A phenylalanine near the C-terminus of the target, a DUF2092 domain-containing protein from Nonomuraea, was the most distinctive residue of the site: two helices of a 76-residue minibinder closed around it. All structures and outcomes here were predicted by computer from a model's assessment of the interface, and none was measured.

Target: MGRWTIGLALVLTASVSVIGPHAEAVTAPGPVAALKRQLNGHGGVRETSVYRSVWGPKKDNVTTRGRAVYKFGGGGIVAVDVRYSKPLPGGPSRGIGFPDRSYGWYPDRPAYLPAGKSWVLETKKNDLSLECGQIRLSDPATLRHVLSTAAAKRPAGVYDGTRTTLYEGSTTIGELYKLNPRLWVGMLEKPTGRYASYAKLPVKWRLWLGSDQLVRRCQTRYDEPDSPWKVKDRTLRTADVRFSGWGDAIDIKPPPAEEVATQDELDFSDFD

Starting binder: MTKKEEFFEFVEIEGKGEHKELAEKMYNQLIEVVGEDNEEQFFQFLHIFHNYMEQVPSNLVNFAQQFKIVLDRFKK

Computed backbone of the complex, before any changes:
């Protein structure tokens, strides 16, 4: 089982301000209801993202930047189209995903692709979701949990034409894993077994909610300790994700079939 | 676990366990570059490779491309 959007990982820090709740704070799950209405509708949402990982004593790093559009249907996400403005070297410049397959676009066509084909098809079940680092924002139960951990709340700026309220808090890998058993940490390991101690690790978060109770921006920070492998690989993982155009009409189509290579058409004989 | 067993477990975790011939080529190339006795470089490679793979949608071409890119960092 693949995790289509989990490969979009990481940028950024949170600053924490301590502000107590006020009498007029809405404690009902208004944002959860707003999310469910969108997921059950026939529109979608637009996203921009910056993900960064920084690791080791020499501060090795990788950063990706992308824009995506998501289409909703049947209480979930039925398609995604991601375009990378800063793709990973050797990685795809665009990805299109559906629940049962995904496509990666390589304009420079690596040697493994047949002539004339720049798309690669992978036929796999995909659990499409709106993500912000380790937080699956499109899961109503996860959003409810994350908001329940809010420790600060304040008026914030305008995003996508609406005033927002910034919420800040911290949850743990273990709590997120209970809600999303496909959550991977460390080297794609679950917070079990040799990574069981990871369950207590904090995930610091910021959520900007519009007046319509929809998420307009999310930031996460996760400081992953050295793995159980005898190496110094401590990794800071951050994400900064913005959403706009909730409810917009979005149409996502697969690429032209004649430009798509299947796994059977890939040639790894030159992989020496 | 042997290093080969560790590498194939990594490939399985990355969702590429069905591509055993490619995984075997990858393992042999990795060991040729880092050596059989260098546990630190072996796991440093896996960590870097994982961080690259986590940044993009998983598919077999990207898996092969990122492997070679990361491997080049370990060549002398």
């Amino acid at each position: 089982m693949g995790r289509w959007t989990i490969g979009l990982a990481l940028v950024l820090t949170a600053s924490v301000s301590v502000i107590g709740p006020h009498a007029e704070a809405v404690t009902a799950p208004g944002p959860v209801a707003a999310l469910k209405r969108q997921l059950n509708g026939h529109g979608g949402v637009r996203e921009t993202s910056v993900y960064r990982s920084v690791w080791g004593p020499k501060k090795d790093n990788v950063t990706t930047r992308g824009r995506a559009v998501y289409k909703f249907g049947g209480g979930g996400i039925v398609a995604v189209d991601v375009r990378y403005s800063k793709p990973l070297p050797g990685g795809p410049s665009r990805g299109i995903g559906f629940p049962d397959r995904s496509y990666g676009w390589y304009p420079d066509r690596p040697a493994y692709l047949p002539a004339g084909k720049s798309w690669v098809l992978e036929t796999k079940k995909n659990d499409l979701s709106l993500e912000c680092g380790q937080i699956r924002l499109s899961d109503p139960a996860t959003l409810r949990h994350v908001l329940s951990t809010a420790a600060a709340k304040r008026p914030a700026g305008v995003y996508d034409g609406t005033r927002t309220t910034l919420y800040e808090g911290s949850t743990t890998i273990g709590e997120l894993y209970k809600l999303n058993p496909r959550l991977w940490v460390g080297m794609l390991e679950k917070p079990t077994g040799r990574y069981a101690s990871y369950a207590k690790l904090p995930v610091k978060w910021r959520l900007w909610l519009g007046s319509d109770q929809l998420v307009r921006r999310c930031q996460t920070r996760y400081d992953e300790p050295d793995s159980p492998w005898k190496v110094k690989d401590r990794t800071l993982r951050t994400a900064d994700v913005r959403f706009s155009g909730w409810g917009d009409a979005i149409d996502i189509k697969p690429p032209p079939a004649e430009e798509v290579a299947t796994q059977d058409e890939l040639d790894f004989s030159d992989f020496d | 676990m042997t290093k080969k067993e560790e590498f194939f477990e990594f490939v399985e975790i990355e969702g590429k366990g069905e591509h055993k011939e490619l995984a075997e080529k990858m393992y042999n190339q990795l060991i040729e570059v880092v050596g059989e006795d260098n546990e630190e470089q072996f796991f440093q490679f896996l960590h870097i490779f994982h961080n690259y793979m986590e940044q993009v949608p998983s598919n077999l071409v990207n898996f092969a491309q990122q492997f070679k890119i990361v491997l080049d960092r370990f060549k002398k």

That phenylalanine, target F271, lay against binder helices 2 and 4. Helix 3 ran across target W55 and R237, while helix 1 met target L188. Each trial was compared with the best design so far, called the template, and only improvements were carried forward.

## Trial 1: M26Y+Q65H

Binder M26, in helix 2, rested on target F271. Q65, in helix 4, touched target P110 and Y112 and hydrogen-bonded to the G90 backbone. The pair was predicted to be deleterious. Both new rings kept the old contacts except P110, but binder L22 left target F268. Stiffer side chains may have fitted poorly, though neither mutation could be blamed alone.

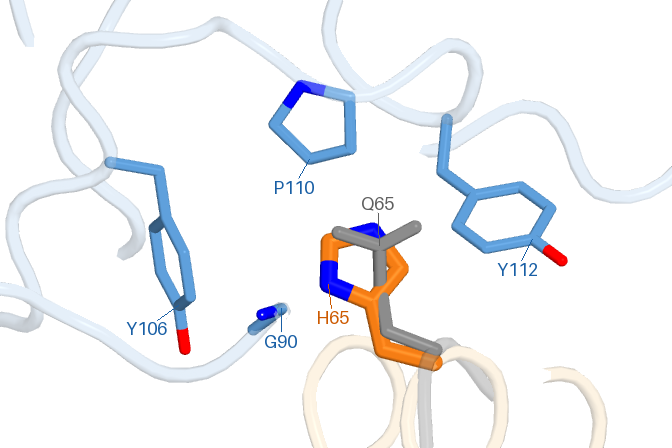
Q65H, with the old side chain gray, the new one orange, and target G90, Y106, P110 and Y112 blue. Throughout, dashed lines are the polar contacts of just the one model drawn; the discussion ignores those that don't recur across predictions.

## Trial 2: N51Q

In helix 3, binder N51 lay against target W55 and hydrogen-bonded to R237. Lengthening it was predicted to be neutral, so the template stood. Q51 still met W55 but bonded to target S53 and T235, apparently an even exchange of polar partners.

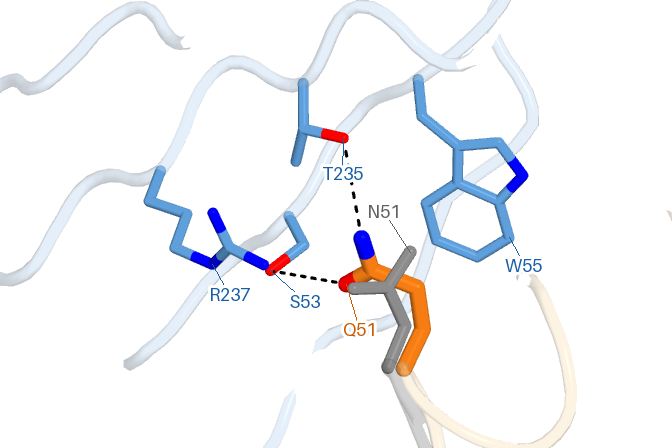
N51Q among target S53, W55, T235 and R237.

## Trial 3: E6I+V61W

Binder E6, in helix 1, formed a salt bridge with target R194, and V61, in helix 4, nestled among target Y106, P110, L113, V120 and L266. Together the mutations were computed to be unfavorable. I6 found no lasting partner, while W61 traded P110 and L113 for target Y112 and F268. Either the lost charge pair or the bulky indole could have been responsible.

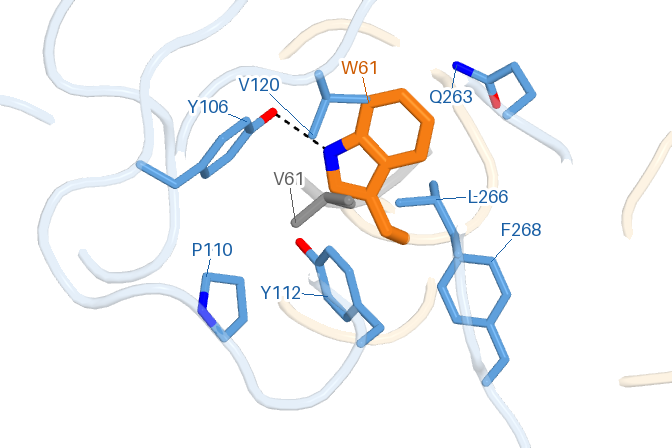
V61W with target Y106, P110, Y112, V120, L266 and F268.

## Trial 4: E6M+M26L

Binder E6 paired with target R194, and binder M26 leaned on target F271. Replacing both was predicted to be deleterious. M6 reached target W229, and L26 stayed on F271. As in the previous trial, the salt bridge vanished, suggesting that it mattered, although the E6 mutation was again not isolated.

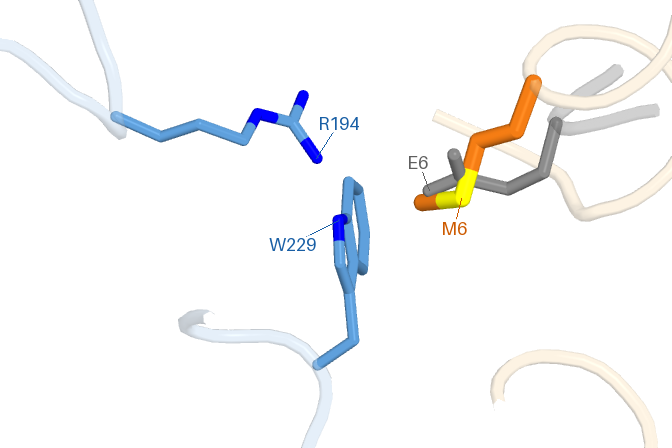
E6M beside target R194 and W229.

## Trial 5: N51D+F67W

Binder N51 contacted target W55 and R237, while F67, in helix 4, met target F271. The computed effect was unfavorable. W67 retained its partner, and D51 gained a salt bridge to R237 but sat near target E189. Repulsion between these acids, or the larger ring at position 67, may have outweighed the gain.

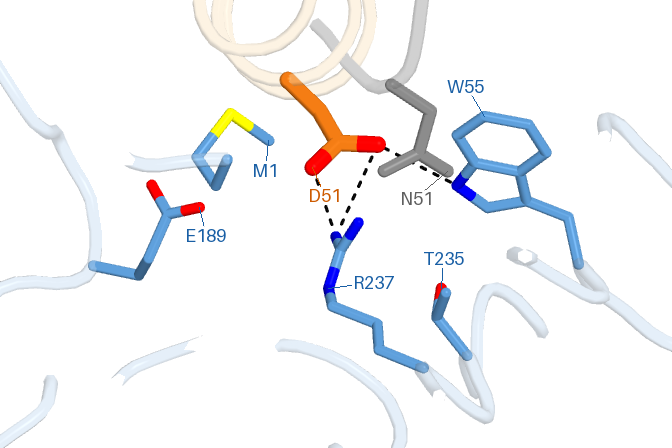
N51D amid target W55, E189, T235 and R237.

## Trial 6: L46N

Binder L46, in helix 3, only grazed target M187. Asparagine here was predicted to be deleterious. It grazed M187 too, so its contacts did not explain the result. Being polar and a poor helix former, it may have unsettled the binder itself.

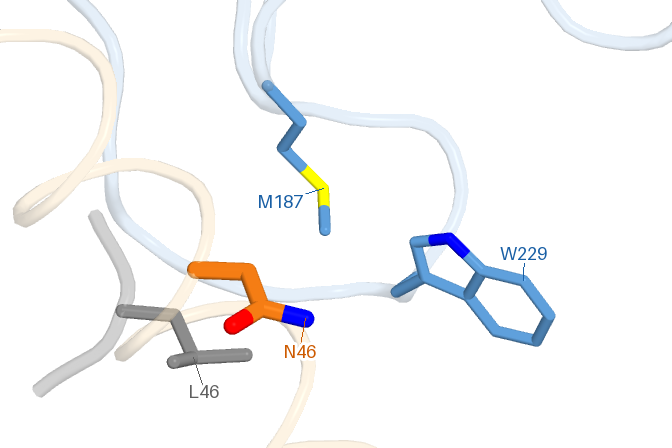
L46N near target M187 and W229.

## Trial 7: Y52A

Also in helix 3, binder Y52 brushed target W55 and L88. Truncation was computed to be unfavorable. A52 made no consistent contact, and distant binder E6 lost its bridge to target R194. The ring perhaps helped to position the binder despite its light touch.

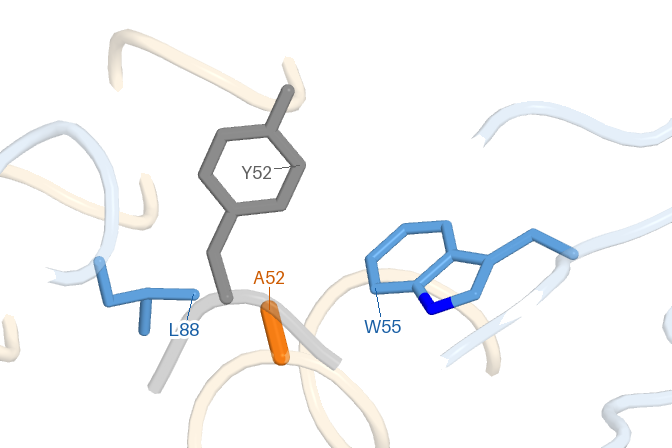
Y52A with target W55 and L88.

## Trial 8: Q55H

At the end of helix 3, binder Q55 hydrogen-bonded to target T64 and, backbone to backbone, to G7. The mutation was predicted to be beneficial and entered the template. H55 lay against target Y51, its backbone bonded to target Y84, and binder E14 gained a salt bridge with target R3. A flat, polar ring plausibly suited these strands, which offered aromatic and hydroxyl groups.

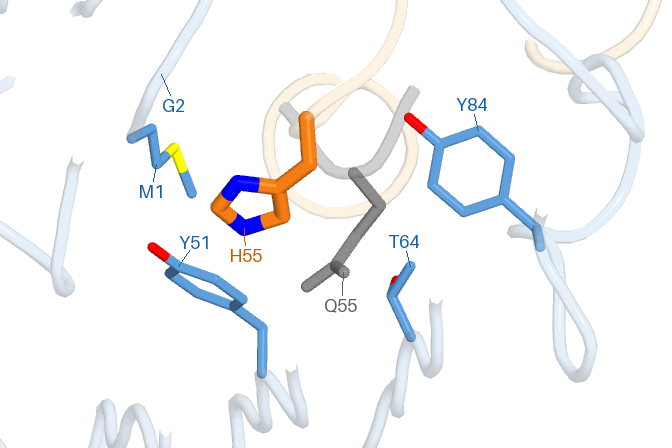
Q55H, with the old binder laid onto the new pose, beside target Y51, T64 and Y84.

## Trial 9: I48V

Binder I48, in helix 3, pressed against target W55. The prediction for valine was neutral, and it was not adopted. V48 still reached W55, so isoleucine's extra carbon seemed dispensable.

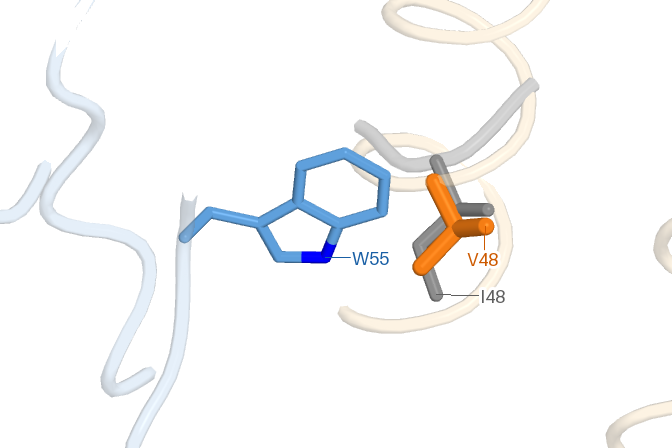
I48V against target W55.

## Trial 10: L46Q+P57I

In this template, binder L46 touched target W229, and P57, in the loop after helix 3, touched target W4. The combination was predicted to be neutral and was set aside. Both contacts disappeared, and I57 only skimmed target S102. Gains elsewhere, including a salt bridge from binder K68 to target D270, may have compensated. Position 46 evidently tolerated a polar residue in this setting, perhaps because glutamine suits helices better than asparagine.

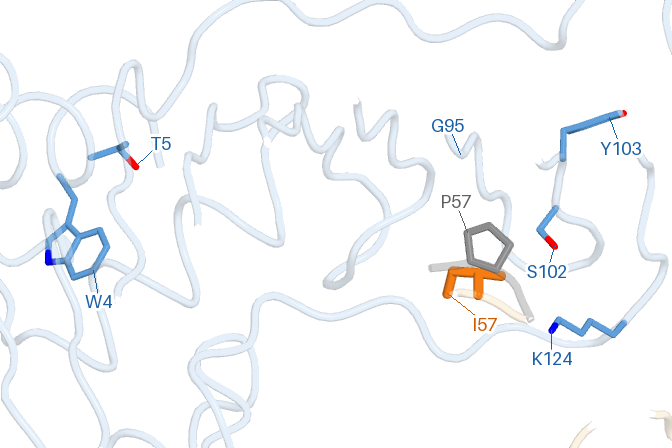
P57I near target W4, S102 and K124.

## Trial 11: M26F+E40R

Binder M26 contacted target F271, whereas E40, in helix 3, scarcely reached target V231. These mutations were computed to be unfavorable. F26 kept F271, R40 made only glancing contact with target W229, K230 and V231, and the binder shifted on the target. Binder L22 lost F271, possibly crowded out by the new ring, although the charge reversal could also have contributed.

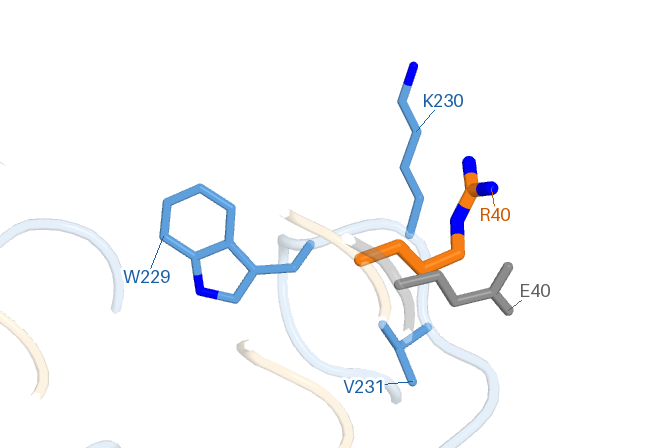
E40R beside target W229, K230 and V231.

## Trial 12: E14F+Q44K

Binder E14, in helix 1, held a salt bridge with target R3, and Q44, in helix 3, rested on target V231. Predicted to be beneficial, the pair joined Q55H in the template. F14 settled on target L188, while K44 kept only a marginal contact with V231. Binder E6 and F10 also engaged target W229. Covering a leucine with an aromatic ring was a plausible source of the gain, but neither mutation was tested separately.

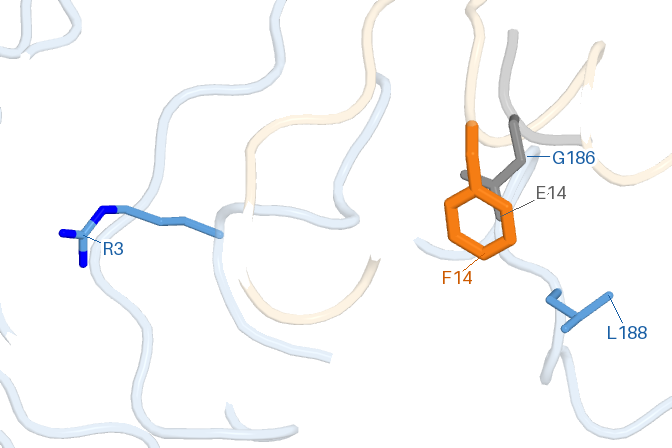
E14F with target R3, G186 and L188.

## Trial 13: H55I

Binder H55 now fitted against target Y51, R52, S53, V62 and T64, hydrogen-bonding to S53 and T64. Isoleucine was predicted to be strongly deleterious. It touched only V62 and T64 and lost both bonds. With glutamine, histidine and isoleucine all tried, the site appeared to favor a side chain that combined hydrogen bonding with a broad, flat face.

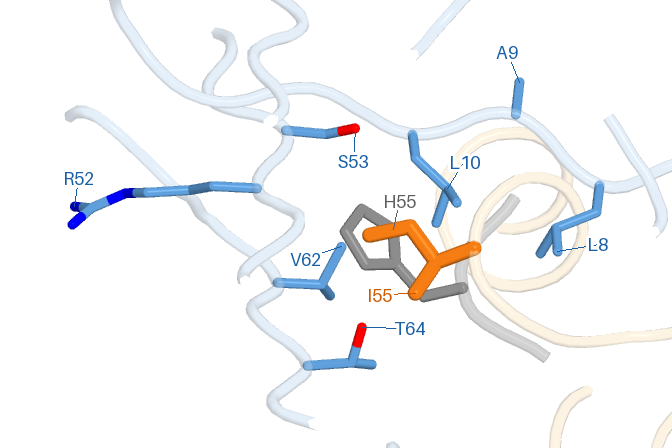
H55I among target R52, S53, V62 and T64.

## Trial 14: N51F+V61K

Binder N51 touched target W55 and bonded to T235 and R237, while binder V61 sat among target Y106, V120 and L266. The result was computed to be highly unfavorable. The binder could not be placed reliably, leaving no new contacts to interpret. Removing a hydrogen-bonding amide and putting a charge into a hydrophobic pocket were both plausible causes.

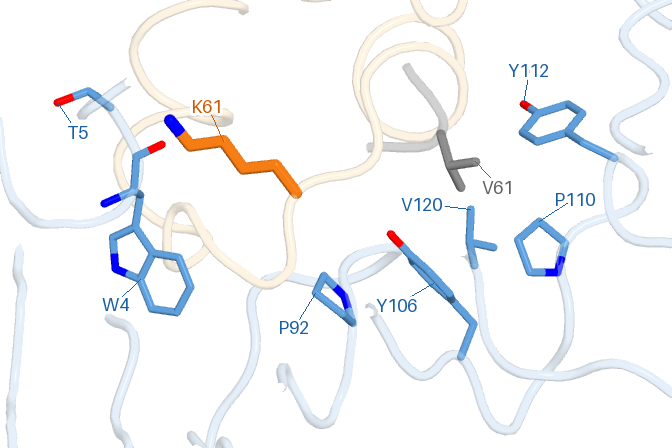
V61K, with the variant laid onto the template's pose, near target Y106, P110, Y112 and V120.

## Trial 15: L22V+V61I

Binder L22, in helix 2, met target F268 and F271, and binder V61 met target Y106, V120 and L266. The exchange was predicted to be neutral, leaving the template unchanged. Both residues kept all their partners, suggesting that modest changes in aliphatic size were tolerated.

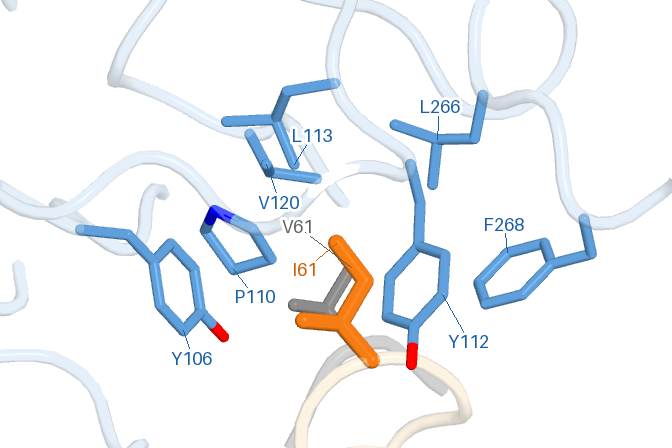
V61I amid target Y106, V120, L266 and F268.

## Trial 16: H50K

Binder H50, in helix 3, lay on target L188. Lysine was computed to be unfavorable. K50 formed salt bridges with target E189 and E224 but approached the positive R237, and binder I13 and F14 lost L188. The new charge pairs probably failed to repay the repulsion and lost hydrophobic contact.

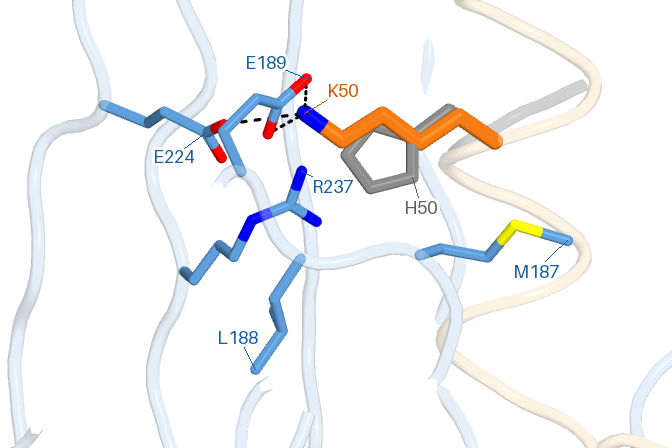
H50K with target L188, E189, E224 and R237.

## The resulting design

The best design carried E14F+Q44K+Q55H. Relative to the start, these mutations together were predicted to be strongly beneficial, and the interface was modelled with confidence.

Final binder: MTKKEEFFEFVEIFGKGEHKELAEKMYNQLIEVVGEDNEEQFFKFLHIFHNYMEHVPSNLVNFAQQFKIVLDRFKK

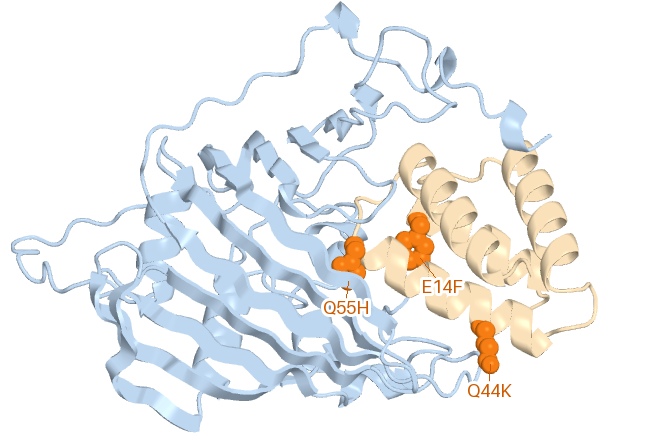
The final complex, with the target pale blue, the binder pale orange, and the side chains changed by E14F+Q44K+Q55H as orange spheres.

## What the predictions favored

The predictions favored hydrophobic cover over several target patches. Binder L22, M26, A64 and F67 surrounded target F271; binder F10, I13, F14 and H50 covered target L188; and binder H47, I48 and Y52 lay on target W55. Binder position 61 suited a compact aliphatic residue, valine or isoleucine, beside target Y106. Phenylalanine at position 14 was favored in combination with lysine at 44.

Between these patches, the preference was for uncharged hydrogen-bonding groups: histidine at binder position 55, facing target S53 and T64, and an amide at 51, near target T235.

The clearest things to avoid in the binder were isoleucine at 55, lysine at 50, alanine at 52 and asparagine at 46. Paired mutations argued less directly against tryptophan or lysine at 61, aspartate or phenylalanine at 51, and replacing E6 or M26. A new salt bridge did not ensure better predicted binding when it also brought like charges together.